# Reading a nanobody interface on ribonuclease HII

The target is ribonuclease HII from Mannheimia succiniciproducens, an enzyme that cleaves RNA in RNA–DNA hybrids.

Target sequence: MAEFEYPQGFELIAGVDEVGRGPLVGAVVTAAVILDPNNPIDGLTDSKKLSEKKREKLAEEIKQKALAWALGRAEPEEIDALNILQATMLAMQRAIKNLKIQPHFVLIDGNRIPQLAIPAQAVVKGDSLVAEISAASIIAKVSRDHEMEVLDKQYPQYEFAKHKGYPTKVHLAKLAEFGVLPQHRRSFSPVRKLLENE

Starting binder, a nanobody: QVQLVESGGGLVQAGGSLRLSCAASGRTSSIDNMAWFRRAPGKEREFVAAISFDLRSTYYTDSVKGRFTISRDHAKNTVSLQMNSLRPEDTAVYYCAAIFFSDDFDLTSASWGQGTRVTVSA

Predicted structure:
């Protein structure tokens, strides 16, 4: 196991991650988290294997123990206006800006960083390597899953609580049967093709 | 292969107006949307407004809603940003971007202009 080497000379380091680049519906959600070294949280980098209930419990622990955390988002209209990459970068900027404590350095999951006024570094598979990024991933995931549960209650025929908006066979079938919702990402191919045929 | 040229920047007093323009040239048929971003001194580039070429979607960041209007002249292949009721915090270099959609999840792109400076004095 290679350990991630943290940038030296910075006290406040935030981790950033996104959830929801692939779904056909809803916002892309991001989170930024600054962890407290005096209140360590176990099991962050193994979080991908957790049940929903355990992930929710871990998310509450993060919110209680972190020095700071915040969410960012980009709406379907913004995704349609900017493309998914640029909308994700915007949502990451928003998560960082919303932190009550401003970080000195930012570690961002993936291979791209948004334009930032503070030093930043991309970390491929950072949610498995960096505790701060893993915490951000958990917070963002729990938040976006909750949004899909809310949408599922509003439109139960689409079953958003099961597929979380991803282009599964079920979601595509419901799109064909019931049509496009205002929350659908109109620029994404399966949605756009339905709109062009109507 | 798309070139973007911004114009219309300048010095204006608070409460005043400016109209920015962005002319696109080159392989413009591939452009899906156009957007305006800005960068204040010492800050990161932030989103301002965008217009989708389906002409049904405009979006504005909250701080400019009601003051800025993005519009497109399809015949001239230009996008404009009308900026009214300007404030000192609107001072920035404003950048036009051409947005390209891709089916490849890891490959998206934008082309950027050189920027036009807007200074709003108190």
């Amino acid at each position: 196991m290679a350990e991630f080497e943290y940038p030296q000379g910075f006290e406040l380091i935030a981790g950033v991650d996104e959830v929801g680049r692939g779904p056909l519906v809803g916002a892309v959600v991001t989170a930024a988290v600054i962890l407290d070294p005096n209140n360590p949280i176990d099991g962050l980098t193994d979080s991908k294997k957790l049940s929903e209930k355990k992930r929710e419990k871990l998310a509450e622990e993060i919110k209680q123990k972190a020095l700071a955390w915040a969410l960012g988002r980009a709406e379907p209209e913004e995704i349609d206006a900017l493309n998914i990459l640029q909308a994700t970068m915007l949502a990451m900027q928003r998560a960082i800006k919303n932190l009550k404590i401003q970080p000195h350095f930012v570690l961002i999951d993936g291979n791209r960083i948004p334009q930032l006024a503070i030093p930043a570094q991309a970390v491929v598979k950072g949610d498995s390597l960096v505790a701060e990024i893993s915490a951000a991933s958990i917070i963002a995931k729990v938040s976006r899953d909750h949004e899909m549960e809310v949408l599922d209650k509003q439109y139960p025929q689409y079953e958003f609580a099961k597929h979380k908006g991803y282009p599964t066979k079920v979601h595509l079938a419901k799109l064909a049967e019931f049509g496009v919702l205002p929350q659908h990402r109109r620029s994404f191919s399966p949605v756009r093709k339905l709109l062009e045929n109507e | 292969q798309v070139q973007l040229v911004e114009s219309g920047g300048g010095l204006v007093q608070a409460g005043g107006s400016l109209r920015l323009s962005c002319a696109a040239s080159g392989r413009t048929s591939s452009i899906d949307n156009m957007a305006w971003f800005r960068r204040a001194p010492g800050k990161e580039r932030e989103f301002v407004a965008a217009i989708s070429f389906d002409l049904r979607s405009t979006y504005y960041t909250d701080s400019v809603k009601g003051r800025f209007t993005i519009s497109r002249d399809h015949a001239k292949n230009t996008v404009s940003l009308q900026m009214n009721s300007l404030r000192p915090e609107d001072t920035a270099v404003y950048y036009c971007a051409a947005i390209f959609f891709s089916d490849d999840f890891d490959l998206t792109s934008a082309s950027w202009g050189q920027g036009t400076r807007v200074t709003v004095s108190a």

The site centers on the target's largely helical stretch from E77 to Q93, with R21, residues from R112 to A117 and residues from R186 to R192 around it. Numbering is sequential along each chain and follows no antibody scheme.

Every structure and binding outcome here is computed rather than measured. Each mutant is made from, and compared with, the reference: the best design so far.

## CDR3 beside the target's N83

Q: Give me a call on T108→E: keep, cut, or indifferent?

A: Keep; predicted binding improves greatly, and this mutant becomes the reference. In the binder's CDR3 loop, T108 rests against the target's N83. E108 preserves that contact and adds hydrogen bonds to the backbone of target I84 and L85. These may help, but so may simply exchanging threonine, which branches close to the backbone, for a polar side chain with more reach.

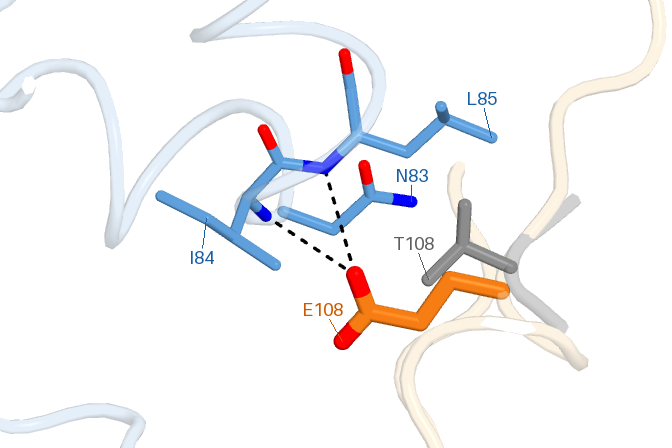
T108→E beside target N83, I84 and L85, with the old side chain in gray, the new one in orange and target residues in blue. Here and below, any dashes link polar atoms that lie close in one sampled model; the discussion ignores those that don't recur across predictions.

Q: For F100→L + S109→H, which way does binding move, if at all?

A: Sharply downward in the prediction, so the reference stands. Both CDR3 residues use their backbones to hydrogen-bond to target N83. The mutant cannot be placed reliably on the target, leaving no new contacts to interpret. A side chain can disturb a backbone bond by reshaping its loop, but we cannot tell which replacement is responsible.

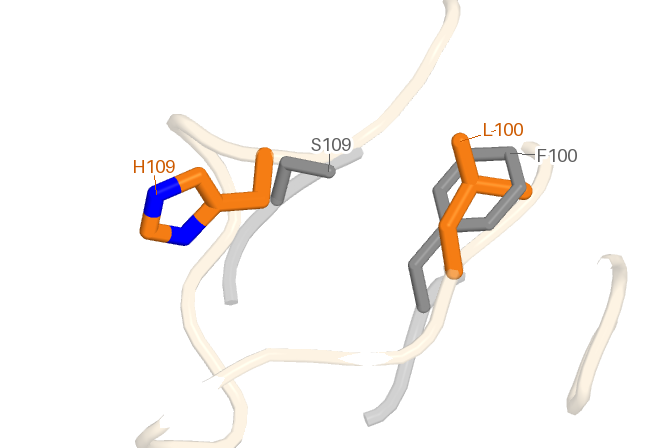
F100→L + S109→H, with the old binder laid onto the new pose and no target residue near enough to draw.

Q: Does F101→Y + E108→D strengthen binding?

A: No, predicted binding gets much weaker, and both are dropped. The binder's F101 lies against target D80, N83 and S187. Y101 stays against N83 and S187 and hydrogen-bonds to the backbone of I79 and D80. The shorter D108 touches target N83 and L85, keeping the bond to I84 but losing the one to L85. Either replacement could be costly, and new hydrogen bonds evidently guarantee no gain.

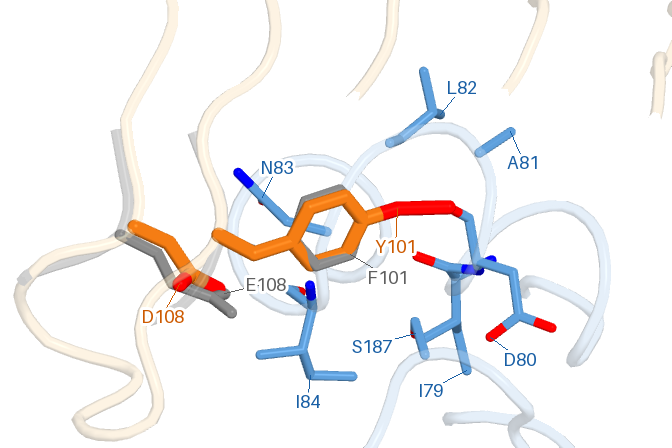
F101→Y + E108→D among target residues I79 to I84 and S187.

Q: If the binder carried E108→N, would it bind more strongly?

A: Yes, it is predicted to, and N108 enters the reference. Asparagine remains against target N83 while giving up the backbone bonds to I84 and L85, so those bonds are dispensable. The contacts alone do not explain the gain. Perhaps a neutral amide is easier to withdraw from water than a charged carboxylate.

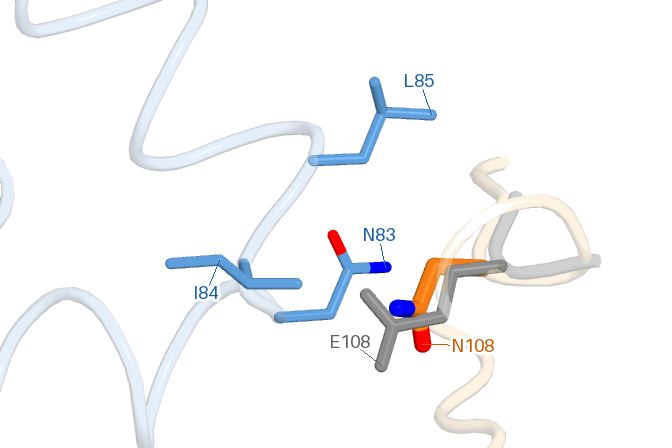
E108→N beside target N83, I84 and L85.

## CDR2 and CDR3 around the target's R21, S187 and R192

Q: What is your call on D54→R + F105→P: keep, cut, or indifferent?

A: Keep; computed binding improves, and the reference takes both. In CDR2, D54 has no lasting partner, whereas R54 lies against target R192 despite their shared positive charge. In CDR3, F105 contacts target R21, I84 and F188, while P105 only grazes R21 and I84. The binder's L55 also gains contact with target R186. Proline may steady the loop, or arginine may add useful packing, but their contributions cannot be separated.

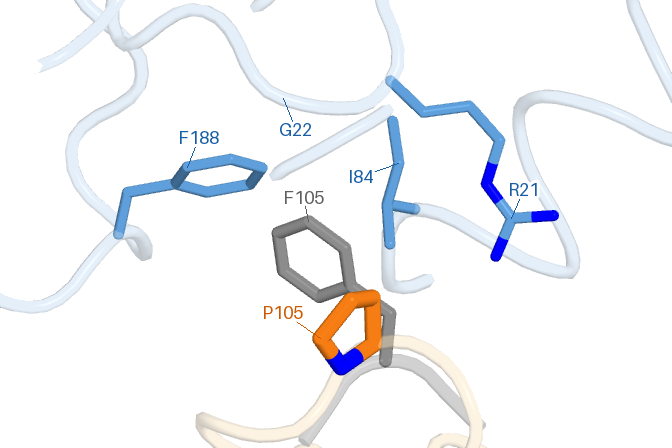
F105→P near target R21, I84 and F188.

Q: In which direction, if any, does F101→Y + N108→S shift binding?

A: Downward: modelled binding deteriorates, and neither is kept. Y101 retains the ring's contacts with target D80, N83 and S187 and adds a hydrogen bond to the D80 backbone. S108 touches target N83, as N108 does. With those contacts preserved, the loss has no clear structural explanation.

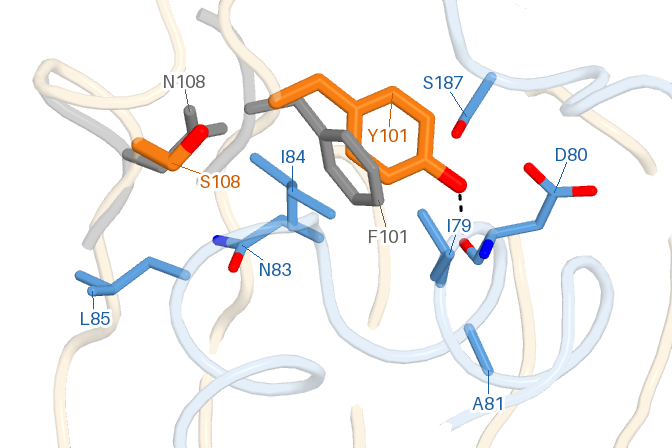
F101→Y + N108→S with target residues including D80, N83, L85 and S187.

Q: Does L55→Q tighten the binder's hold?

A: No, predicted binding stays about the same, and the reference keeps L55. This CDR2 leucine sits against target D80, R186 and S187, while glutamine merely brushes R186. The neighboring R54 also loses contact with target R192. That so much can go with little effect suggests this edge contributes modestly, although a new hydrogen bond from binder Y59 to target E78 may compensate.

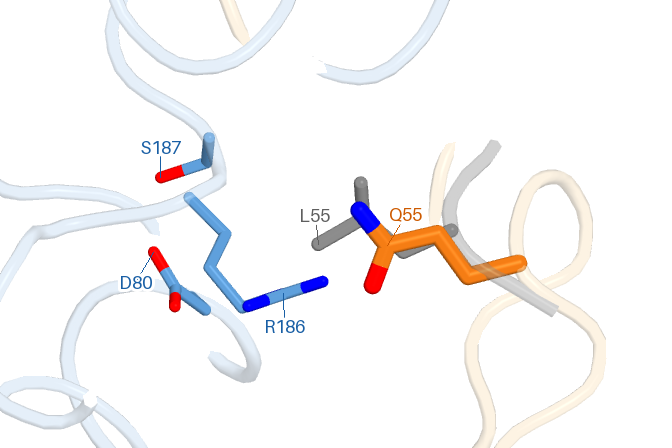
L55→Q near target D80, R186 and S187.

Q: With D103→Y, would binding get stronger?

A: No, it is expected to weaken instead, so D103 stays. This CDR3 aspartate only skims target S189 and R192, and tyrosine finds no stable partner. Elsewhere, binder F101 loses contact with target D80, and binder E44 with target L116. A negative charge may suit the neighborhood of R192, or the bulky ring may shift the loop.

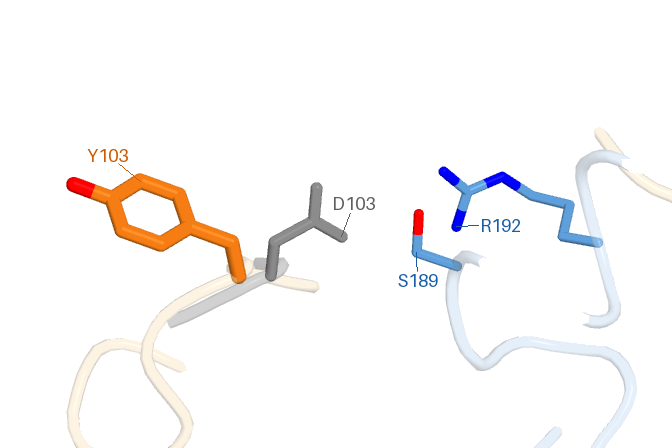
D103→Y near target S189 and R192.

## Along the CDR3 loop

Q: Keep, cut, or indifferent: where do you put N108→H?

A: Indifferent; computed binding is flat, and N108 remains. Histidine preserves the contact with target N83 and reaches L85 as well. The position seems to have room for a larger polar side chain, without rewarding the extra contact.

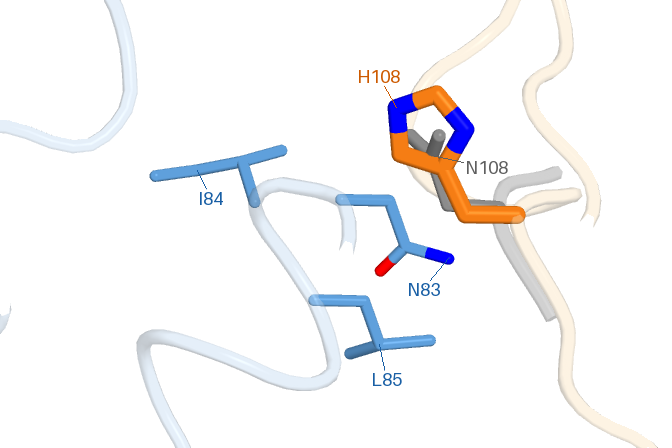
N108→H beside target N83, I84 and L85.

Q: For S102→G + L107→E, what is the direction of any change in binding?

A: Downward, by prediction, and the pair is discarded. Neither CDR3 position holds a steady contact with the target before or after, so contacts offer no explanation. Glycine might loosen the loop, or glutamate might disrupt packing that leucine provides within the binder.

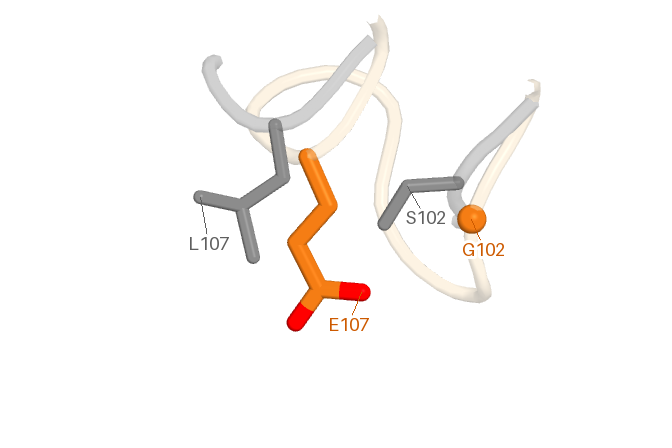
S102→G + L107→E, with no target residue close enough to show.

Q: Does F101→Y + N108→D make binding stronger?

A: No, modelled binding gets weaker, and the reference is unchanged. Y101 hydrogen-bonds to the backbone of target D80 and still touches S187, but no longer rests on N83. D108 also leaves N83, meeting target L85 and forming a salt bridge with R112. Tyrosine at 101 is common to three losing mutants, which makes it suspect, but each also alters position 108, so the case is unproven.

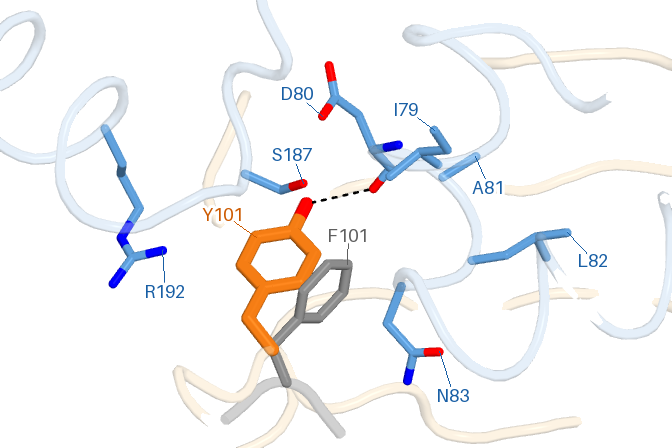
F101→Y with target residues including D80, N83, S187 and R192.

Q: If the binder carried F101→L, would its hold get stronger?

A: No, it is predicted to weaken greatly, so F101 stays. Phenylalanine spans target D80, N83 and S187, whereas leucine reaches only N83. The framework also loses the contact from E44 to target L116 and the backbone bond from R45 to target Q93. Here position 101 is tested alone. Hydrophobicity appears insufficient: the broad, flat ring probably matters because it bridges the target's helix and the loop carrying S187.

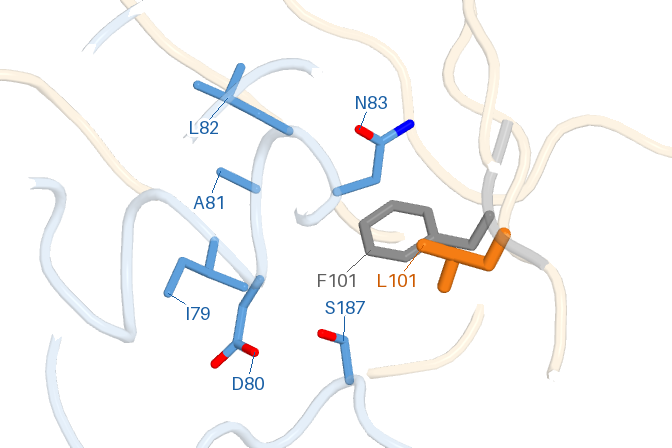
F101→L among target residues I79 to N83 and S187.

## The flanks of CDR3 and CDR2

Q: Give me a call on A110→L: keep, cut, or indifferent?

A: Indifferent; predicted binding is about level, and A110 is retained. Alanine and leucine at this CDR3 position both lean on target Q86. The larger side chain finds no additional partner, which suggests that bulk is tolerated here but has little to fill.

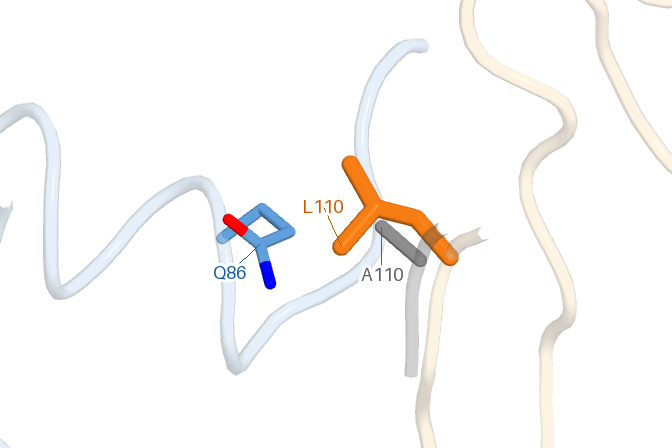
A110→L beside target Q86.

Q: Which way, if either, does R54→S + L107→D move binding?

A: Downward: computed binding deteriorates, and neither is carried forward. S54 loses arginine's contact with target R192, while position 107 has no persistent target contact as leucine or aspartate. The lost packing may matter, yet it also disappears with L55→Q at little cost. Both mutants with an acid at 107 lose, hinting that leucine supports the loop, though neither isolates it.

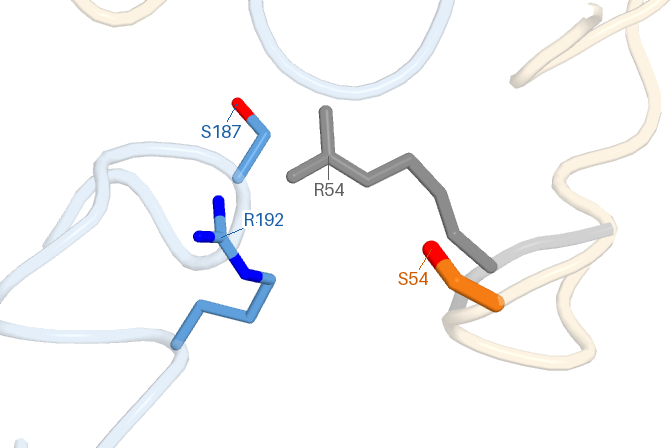
R54→S near target S187 and R192.

## The interface as a whole

The best design of the series carries D54→R + F105→P + T108→N and is predicted to bind far better than the start, with a confidently modelled interface.

Its sequence: QVQLVESGGGLVQAGGSLRLSCAASGRTSSIDNMAWFRRAPGKEREFVAAISFRLRSTYYTDSVKGRFTISRDHAKNTVSLQMNSLRPEDTAVYYCAAIFFSDDPDLNSASWGQGTRVTVSA

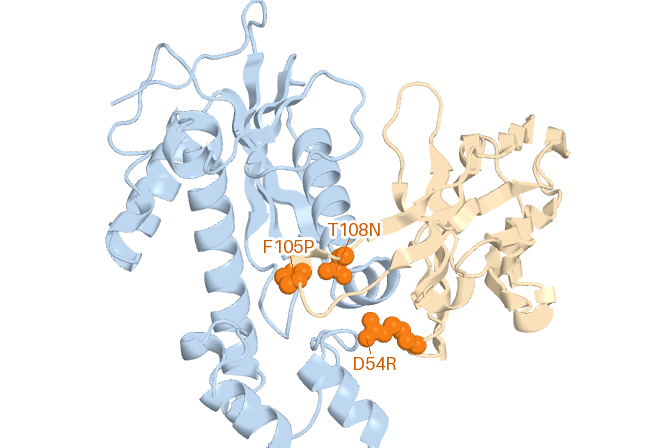
The whole final complex, with the target in pale blue, the binder in pale orange and the side chains from D54→R + F105→P + T108→N as orange spheres.

What does this target want from a binder? The predictions favor a CDR3 gathered around target N83, with I99, F101 and N108 against it and the backbones of F100 and S109 hydrogen-bonded to it. Alongside, binder N33 bonds to the backbone of target D80 and A81, and framework F37 and F47 cover target L82, though no mutant tests these supports.

The clearest preferences are phenylalanine at 101 and a polar side chain at 108, where asparagine and histidine do about equally well, glutamate less well and threonine far worse. R54 and P105 are favored as a pair, while glutamine at 55 and leucine at 110 make little difference.

The predictions argue against leucine at 101, tyrosine at 103 and F100→L + S109→H. On evidence from paired replacements only, they also discourage tyrosine at 101, serine or aspartate at 108, glycine at 102, serine at 54 and acids at 107. Overall, they favor preserving the fit around target N83 over collecting extra hydrogen bonds or salt bridges.